# Shaping a minibinder for GlcNAc-PI de-N-acetylase

Our target is a bacterial GlcNAc-PI de-N-acetylase.

Target sequence: MEGIDFRGKRVLVVGAHPDDNDFGAGATVAKAAGQGAEVIYLIATAGQRGSSDENMTAERLSAMRRKEQGDAANVLGVREVHFLDYVDGELVPDIRLKEQIVKFIRRYRPDFVFTMDPSFFYYKNYGMVNHSDHRAIGEATLDACYPLARDLMSFPDHAREGLNPHKVKDLLLHSFVPENANFYVDVTDTFETKIKALSLHKSQVGDMQRVEKRMRDRAEVSGRLARCRYAESFVRLQLPD

Starting binder sequence: MTPEEIAELYVVLIVETHHAILEIEENHGEDPDGKEAIRLLKKLKKALSDGYMKHMEENDEDPFIGYHNSR

Backbone model:
Amino acid sequence: MEGIDFRGKRVLVVGAHPDDNDFGAGATVAKAAGQGAEVIYLIATAGQRGSSDENMTAERLSAMRRKEQGDAANVLGVREVHFLDYVDGELVPDIRLKEQIVKFIRRYRPDFVFTMDPSFFYYKNYGMVNHSDHRAIGEATLDACYPLARDLMSFPDHAREGLNPHKVKDLLLHSFVPENANFYVDVTDTFETKIKALSLHKSQVGDMQRVEKRMRDRAEVSGRLARCRYAESFVRLQLPD
Amino acid sequence: MTPEEIAELYVVLIVETHHAILEIEENHGEDPDGKEAIRLLKKLKKALSDGYMKHMEENDEDPFIGYHNSR
Repeated sequence: MEGIDFRGKRVLVVGAHPDDNDFGAGATVAKAAGQGAEVIYLIATAGQRGSSDENMTAERLSAMRRKEQGDAANVLGVREVHFLDYVDGELVPDIRLKEQIVKFIRRYRPDFVFTMDPSFFYYKNYGMVNHSDHRAIGEATLDACYPLARDLMSFPDHAREGLNPHKVKDLLLHSFVPENANFYVDVTDTFETKIKALSLHKSQVGDMQRVEKRMRDRAEVSGRLARCRYAESFVRLQLPD
Repeated sequence: MTPEEIAELYVVLIVETHHAILEIEENHGEDPDGKEAIRLLKKLKKALSDGYMKHMEENDEDPFIGYHNSR
């Protein structure tokens, strides 16, 4: 499968919590930005329940994680970071969430949309349960890309704001289920940029040496599959015209 | 073998199986024997991937770091 040329392209990356986009696609994002692509982040929550510190509050954590995401996004070359107002742990792929994603698709008119793979619920061979918000945002984004954003009759009031139907042609899903990946991005030149960005999520990465090792090991395996030093892996869906 | 050496053995086998699938698809993908070889190799790749992930669990290596939202 031929690689992606991001030159002159628009990229929308949709995640549930701060750091999701950076862990899943951070090196690809840095590559796209380095090629001159316009990269926009849309993040559904502020991850405000992601602490075991008894003295932390949702308000303080929200502020910290928004700042951390902004700092990481700057390192990756992301142009804009947008947050929705959903509550961590309560995301449901309902029509309201889908409409908000459709608005961003119609406004930014992305060539590529990246999100989390909603078909990944658990991995029995490791004892892993995928977060319900990850599944919800992935499902809502898939539906927003096809058919909602391209349908004339889906959210027709958007036209009053100048937000007209848009056909997303490429949808890329990140997941850690090895047998699902059908596409790899060579990120040999931007992998270290991803590691730097991840280190800026200070409230979330307690042992950055462990995080870096696991990310490097994963990227090396994907790289060997793709015949490069480091790769990020995806399910790539090329949507119909 | 150390846990690291066992992990590397799994990775080597997964990678070689993956590339074998691609080569047969390229050169013999329309041949009935080629299609059957691909089917069997895909089953082997799946089994190797599962074994690798089980090995990682047994050695407290987290291949899903970044996808956990628990603390």

All the structures and binding changes we discuss come from a computational model judging predicted interfaces, and none is measured.

## 1. Positions 7 and 61

We begin with lysine in place of Ala7, a first-helix residue with no steady contact, and aspartate in place of Glu61, which forms a salt bridge from the binder's tail loop to target Arg214. Predicted affinity rises, so this becomes the template, the best design so far. Asp61 keeps the bridge, and Lys7 adds one to target Asp217 despite nearby target Lys213. That extra pair may explain the gain, though neither edit is tested alone.

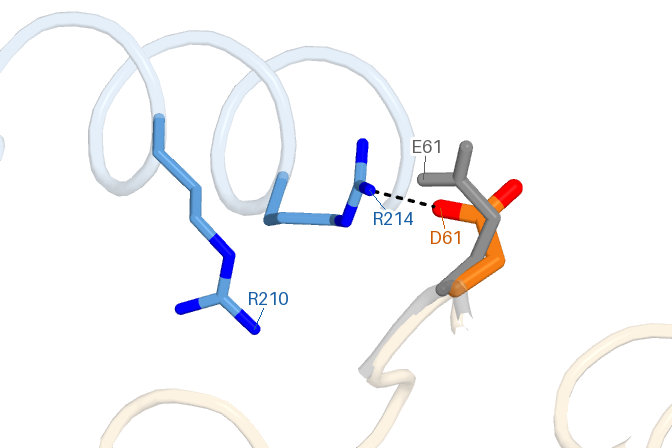
Aspartate (orange) in place of Glu61 (gray), with target Arg210 and Arg214 (blue). In every panel, a dashed line is a polar contact in that particular model; the description keeps to bonds found in a majority of the models.

## 2. Positions 50 and 69

Now take glycine in place of both Asp50, which hydrogen-bonds from the second helix to target Tyr123 and Asn125, and Asn69, a tail residue against target Phe23. The pair comes out ahead in the prediction, and we carry both forward. Gly50 only grazes its old partners, and Gly69 has no steady contact. Removing a negative charge near target Glu179 might help in this setting, but the contacts offer no clear explanation.

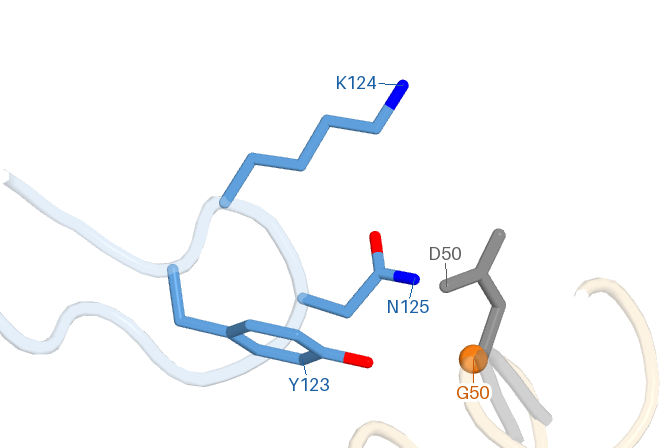
Glycine in place of Asp50, beside target Tyr123, Lys124 and Asn125.

## 3. Positions 7 and 8

On the first helix, we have arginine in place of Lys7 and proline in place of Glu8. The old residues pair with target Asp217 and Arg224, respectively. Predicted affinity falls sharply, and the template stays. Both salt bridges disappear, leaving Arg7 near the positive target residues Lys213 and Arg214. Poorer charge matching is a likely cause, and proline may also distort the helix.

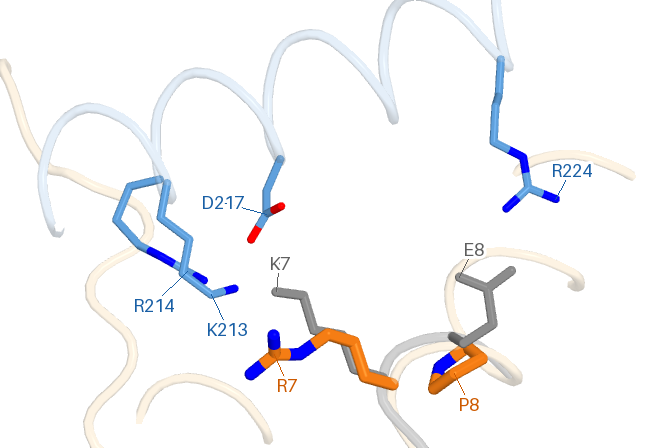
Arginine and proline in place of Lys7 and Glu8, with target Lys213, Arg214, Asp217 and Arg224.

## 4. Positions 8 and 67

Next comes valine in place of Glu8, the partner of target Arg224, with lysine in place of Tyr67, which rests on target Met128 and Phe176. This variant is far inferior by the score. The model cannot place it reliably, so we can only suspect the cost of removing a salt bridge and bringing charge to a hydrophobic patch.

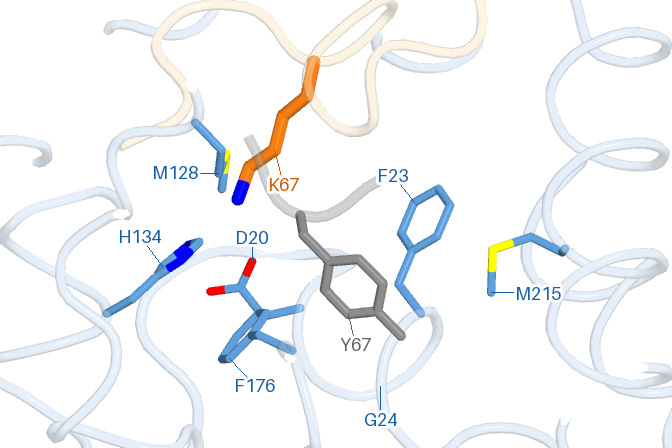
Lysine in place of Tyr67, laid onto the earlier pose, near target Phe23, Met128 and Phe176.

## 5. Positions 53 and 70

Consider serine in place of Met53, which leans from the second helix onto target Tyr123, and glutamine in place of Ser70, a tail residue brushing target Arg49, Gly50 and Gln204. Together they are predicted to diminish binding. Gln70 remains loosely engaged. Ser53 gains a hydrogen bond to target Tyr126, but binder Asp62 loses its own, and binder Phe64 leaves target Phe120. The reduced hydrophobic contact may be responsible.

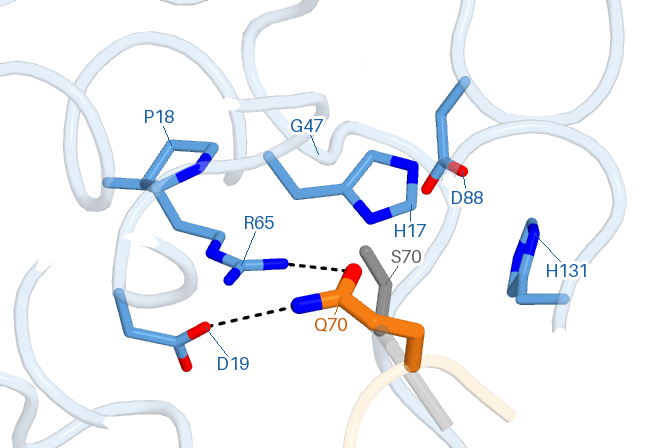
Glutamine in place of Ser70, near target His17, Asp19, Arg65 and Asp88.

## 6. Positions 52 and 67

Here we put glutamine in place of Tyr52, which skims target Val221, and lysine in place of Tyr67, the neighbor of target Met128 and Phe176. The prediction puts this far behind the template. Neither new residue holds a contact, and binder Asp61 loses its bridge to target Arg214. Lysine probably suits the tyrosine's nonpolar site poorly, although the other edit could contribute.

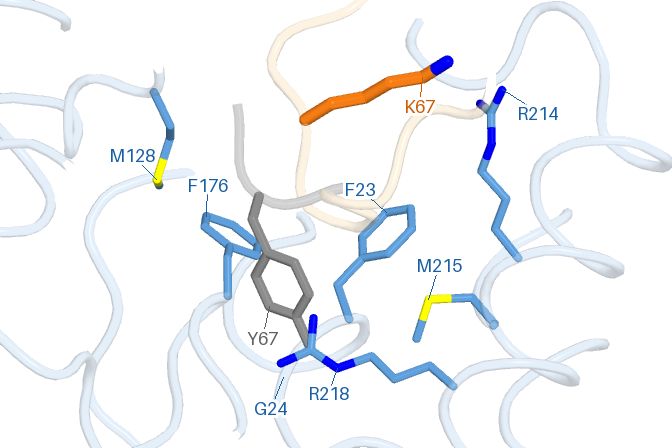
Lysine in place of Tyr67, with target Met128, Phe176 and Met215.

## 7. Positions 50 and 70

What about glutamate in place of Gly50 and histidine in place of Ser70? Both old residues make glancing contacts, around target Asn125 and Gln204 respectively. Predicted affinity is about unchanged, and we keep the template. Glu50 hardly engages, while His70 hydrogen-bonds to the backbone of target Gln204. So an added hydrogen bond need not improve a design.

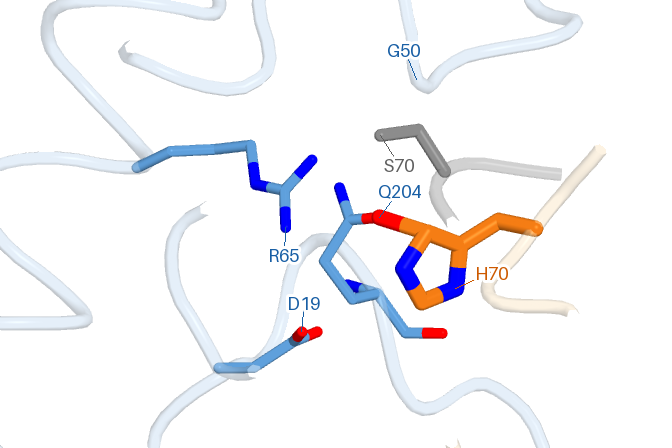
Histidine in place of Ser70 near target Gln204, with the old binder laid onto the new pose.

## 8. Positions 14 and 57

This trial has aspartate in place of Ile14, lightly touching target Leu225, and tyrosine in place of Glu57, which lies against target Tyr126. The result is inferior by the score. Both keep those neighbors, and new hydrogen bonds appear elsewhere, but binder Phe64 loses target Phe120. A charge beside leucine may be unfavorable, and aspartate tends to weaken helices.

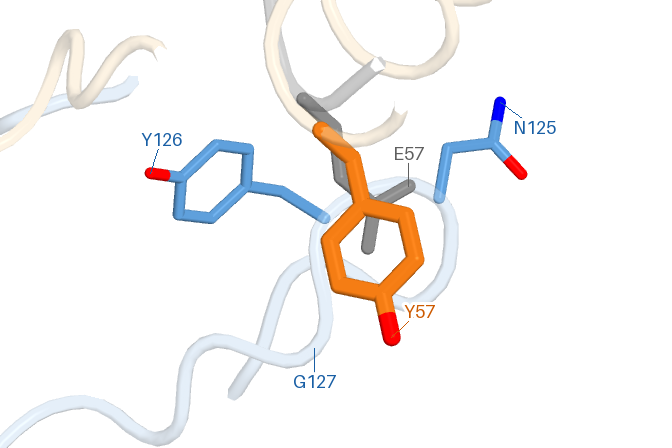
Tyrosine in place of Glu57, beside target Asn125, Tyr126 and Gly127.

## 9. Positions 55 and 66

Now we put phenylalanine in place of both His55, a second-helix residue without a steady partner, and Gly66, which just reaches target Phe23. Predicted affinity falls steeply. Phe55 finds no partner either. Phe66 meets target Phe176, but binder Phe64 loses target Phe120 and Tyr123, and binder Ile65 loses target Arg210. Perhaps the tail needs glycine's small size or flexibility to seat these neighbors.

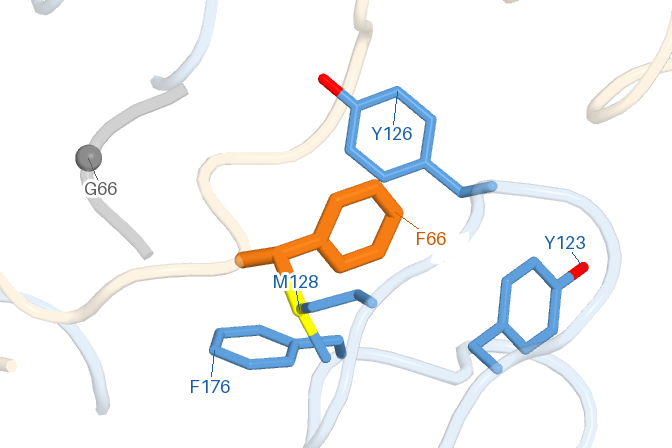
Phenylalanine in place of Gly66 near target Met128 and Phe176, with the old binder laid onto the new pose.

## 10. Positions 8, 18 and 64

We take glutamine in place of Glu8, valine in place of His18, and tryptophan in place of Phe64. The first two contact target Arg224 and Leu225, respectively, while Phe64 nestles among target Phe120, Tyr123, Tyr126, Met128 and Phe176. The combination is predicted to diminish binding greatly. No dependable bound arrangement emerges, so a crowded aromatic pocket and a missing salt bridge are only plausible explanations.

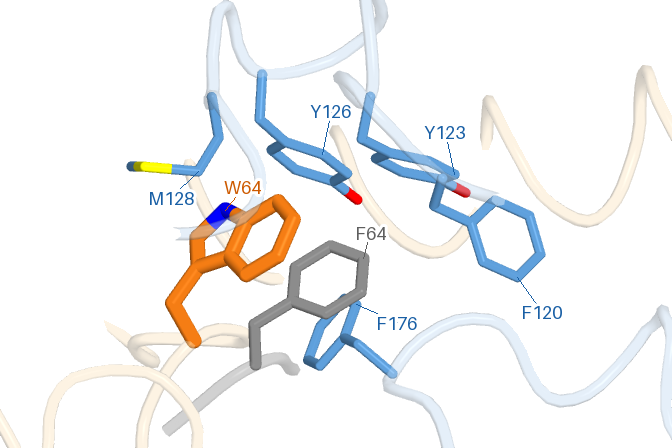
Tryptophan in place of Phe64, among target Phe120, Tyr123, Tyr126, Met128 and Phe176.

## 11. Positions 8 and 65

Suppose we have glycine in place of Glu8, which pairs with target Arg224, and leucine in place of Ile65, which lies along target Arg210, Val211 and Arg214. This comes out far behind in the prediction. Leu65 keeps those neighbors, whereas Gly8 holds none. Suspicion therefore falls on the lost bridge and glycine's loosening of the helix, though that edit is not isolated.

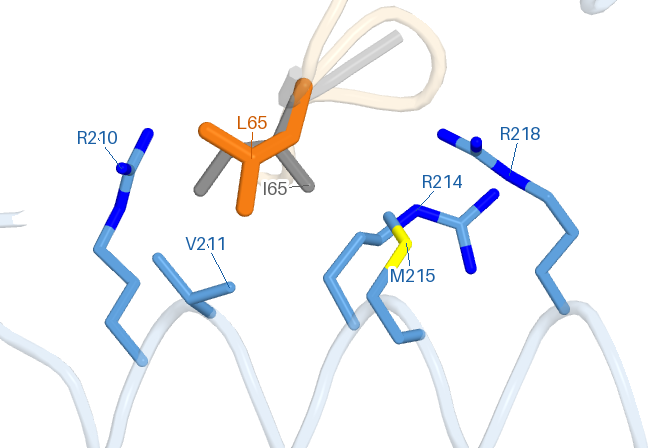
Leucine in place of Ile65, against target Arg210, Val211 and Arg214.

## 12. Positions 50, 67 and 70

Next are lysine in place of Gly50, threonine in place of Tyr67, and tryptophan in place of Ser70. Of the old residues, only Tyr67 makes firm contact, with target Met128 and Phe176. By the score, the variant is far inferior. Lys50 and Trp70 merely brush the surface, and Thr67 retains only target Phe176. Threonine may be too small for the ring's space.

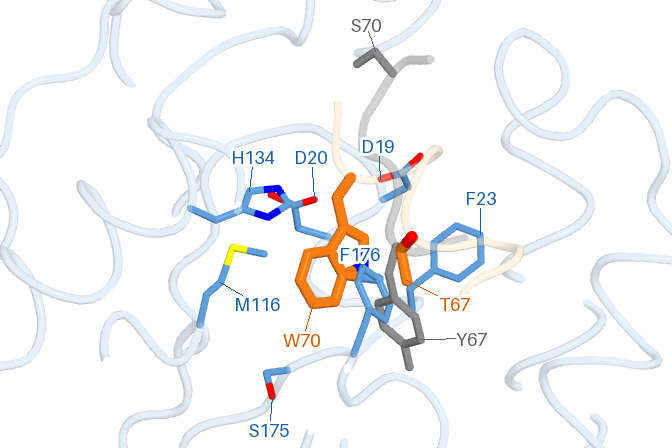
Tryptophan and threonine in place of Ser70 and Tyr67 near target Asp19 and Phe176, with the old binder laid onto the new pose.

## 13. Positions 11 and 62

Now look at isoleucine in place of Val11, which touches target Val221 and Arg224, and asparagine in place of Asp62, which hydrogen-bonds to target Tyr126. Predicted affinity falls. Asn62 preserves the hydrogen bond, while Ile11 loses target Arg224. The larger side chain may fit less well, or the tail may miss its negative charge near the target's arginines.

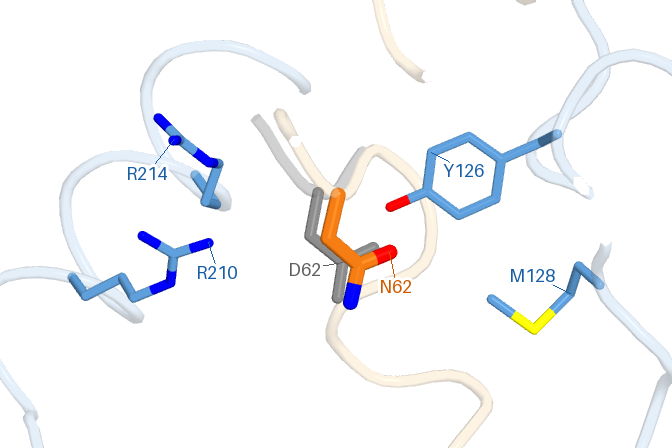
Asparagine in place of Asp62, with target Tyr126, Arg210 and Arg214.

## 14. Positions 50, 52 and 57

Along the second helix, we put aspartate in place of Gly50, lysine in place of Tyr52, and glutamine in place of Glu57. The first two make only faint contacts, and Glu57 rests against target Tyr126. The set is predicted to boost binding, and all three enter the template.

Asp50 hydrogen-bonds to target Asn125, Gln57 to the backbone of target Tyr126, and Lys52 forms a salt bridge with target Glu179. Binder Ile14, Lys45 and Ser49 also engage that glutamate. Notice that Asp50 left in trial 2 and now returns, with a gain both times. Its value may depend on its neighbors, with Lys52 perhaps offsetting its charge.

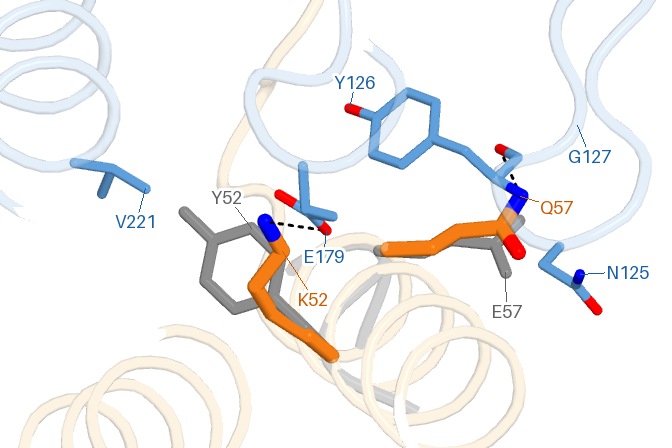
Glutamine and lysine in place of Glu57 and Tyr52, with target Tyr126, Glu179 and Val221.

## 15. Positions 52, 64 and 70

From this template, we try leucine in place of Lys52, proline in place of Phe64, and aspartate in place of Ser70. The old residues respectively pair with target Glu179, fill the aromatic pocket, and hydrogen-bond to target Asp88. We see a large fall in predicted affinity. The binder shifts, Leu52 and Asp70 lack steady partners, and Pro64 lies by target Asp217 and Val221. Losing both the pocket's ring and the salt bridge probably contributes.

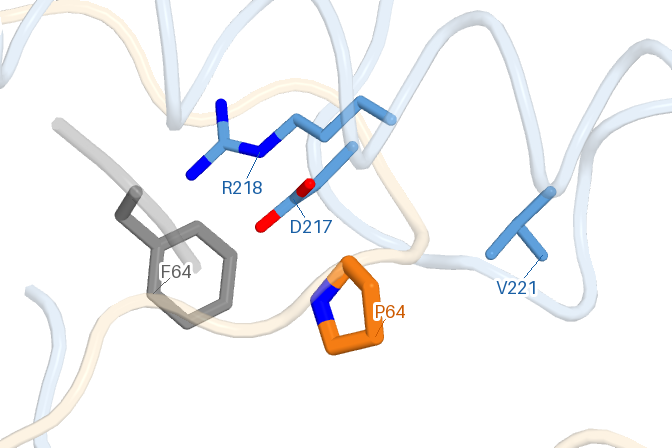
Proline in place of Phe64 near target Asp217, Arg218 and Val221, with the old binder laid onto the new pose.

## 16. Positions 52, 62 and 63

Here is tyrosine in place of Lys52, the partner of target Glu179, with methionine in place of Asp62 and isoleucine in place of Pro63, both against target Tyr126. The template is far superior by the score. The binder shifts, the bridge from position 52 vanishes, and both tail positions leave target Tyr126. Proline's rigidity may have helped shape the loop leading to binder Phe64.

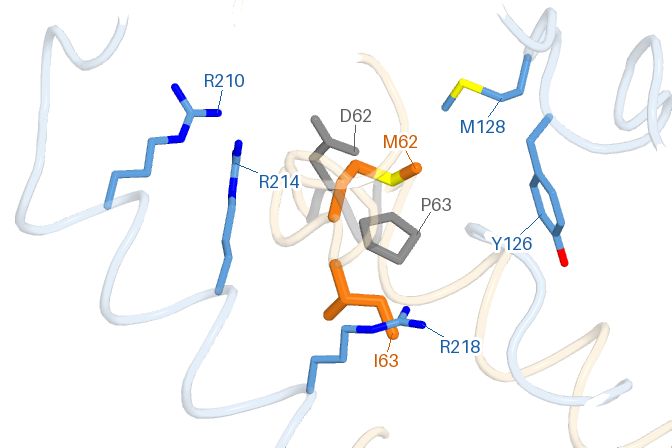
Methionine and isoleucine in place of Asp62 and Pro63, with target Tyr126, Arg214 and Arg218.

## 17. Positions 49 and 60

Take tyrosine in place of Ser49, which hydrogen-bonds to target Glu179, and glutamate in place of Asp60, whose backbone bonds to target Arg214. These edits are predicted to diminish binding substantially. Glu60 gains a salt bridge to that arginine, and Tyr49 lies against target Pro178 and Glu179. But the binder moves, and its Ile14, Lys45 and Lys52 all lose target Glu179. The bulky ring plausibly disrupts that network.

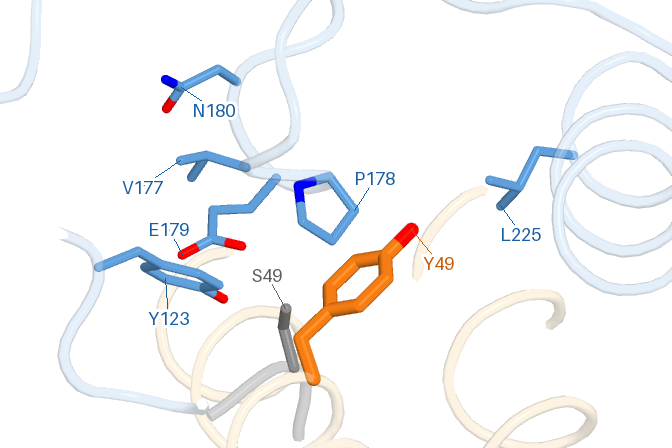
Tyrosine in place of Ser49, near target Val177, Pro178 and Glu179.

## 18. Positions 50 and 70

We turn to glutamate in place of Asp50 and histidine in place of Ser70, whose hydrogen bonds go to target Asn125 and Asp88, respectively. The prediction comes out about level, so the template stays. Both bonds disappear, though Glu50 still touches target Asn125 and His70 skims target Gly50 and Gln204. Neither bond seems essential.

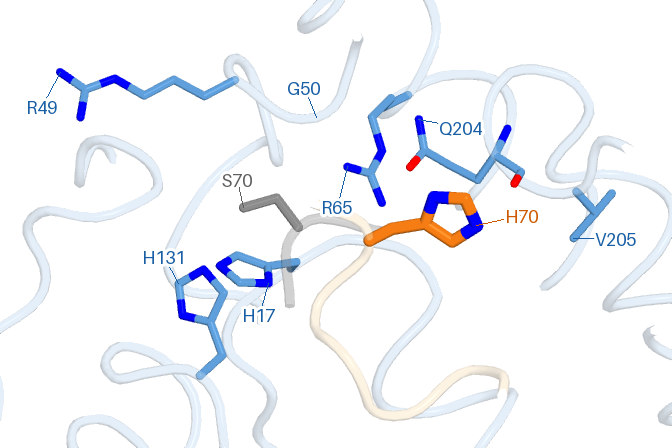
Histidine in place of Ser70, near target Arg49, Gly50 and Gln204.

## What this target wants

The best design overall comes from trial 14 and is far superior to the start by the score. It differs in carrying Lys7, Lys52, Gln57, Asp61 and Gly69.

Final binder sequence: MTPEEIKELYVVLIVETHHAILEIEENHGEDPDGKEAIRLLKKLKKALSDGKMKHMQENDDDPFIGYHGSR

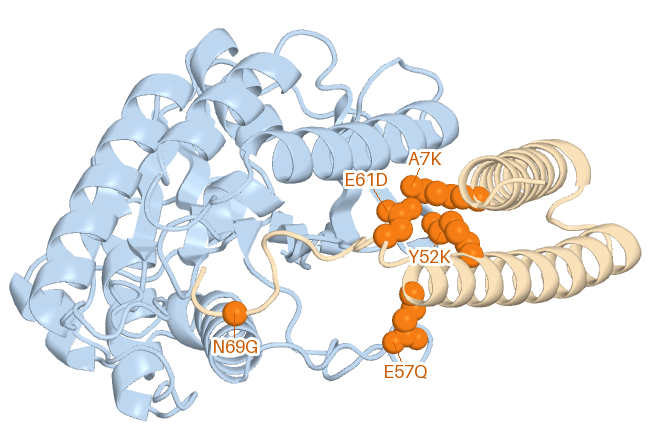
The final complex, with the target pale blue, the binder pale orange, and side chains that differ from the start as orange spheres.

Because the edits come in groups, our lessons for single positions are inferences. In the binder's tail, the predictions favor a hydrophobic core: Phe64 in the aromatic pocket, Ile65 along target Val211, and Tyr67 against target Met128 and Phe176. Pro63 and Gly66 appear to support that arrangement.

Around it, they favor complementary charges: binder Lys7 with target Asp217, binder Glu8 with target Arg224, binder Lys52 with target Glu179, and binder Asp61 with target Arg214. The favored helices also offer nonpolar side chains at 11, 14 and 53, a small hydrogen-bonding one at 49, and an amide at 57.

Binder positions 50 and 70 seem more forgiving. What the predictions suggest we avoid is removing the acid at 8, replacing the rings at 64 and 67, or adding bulk at 49 and 66.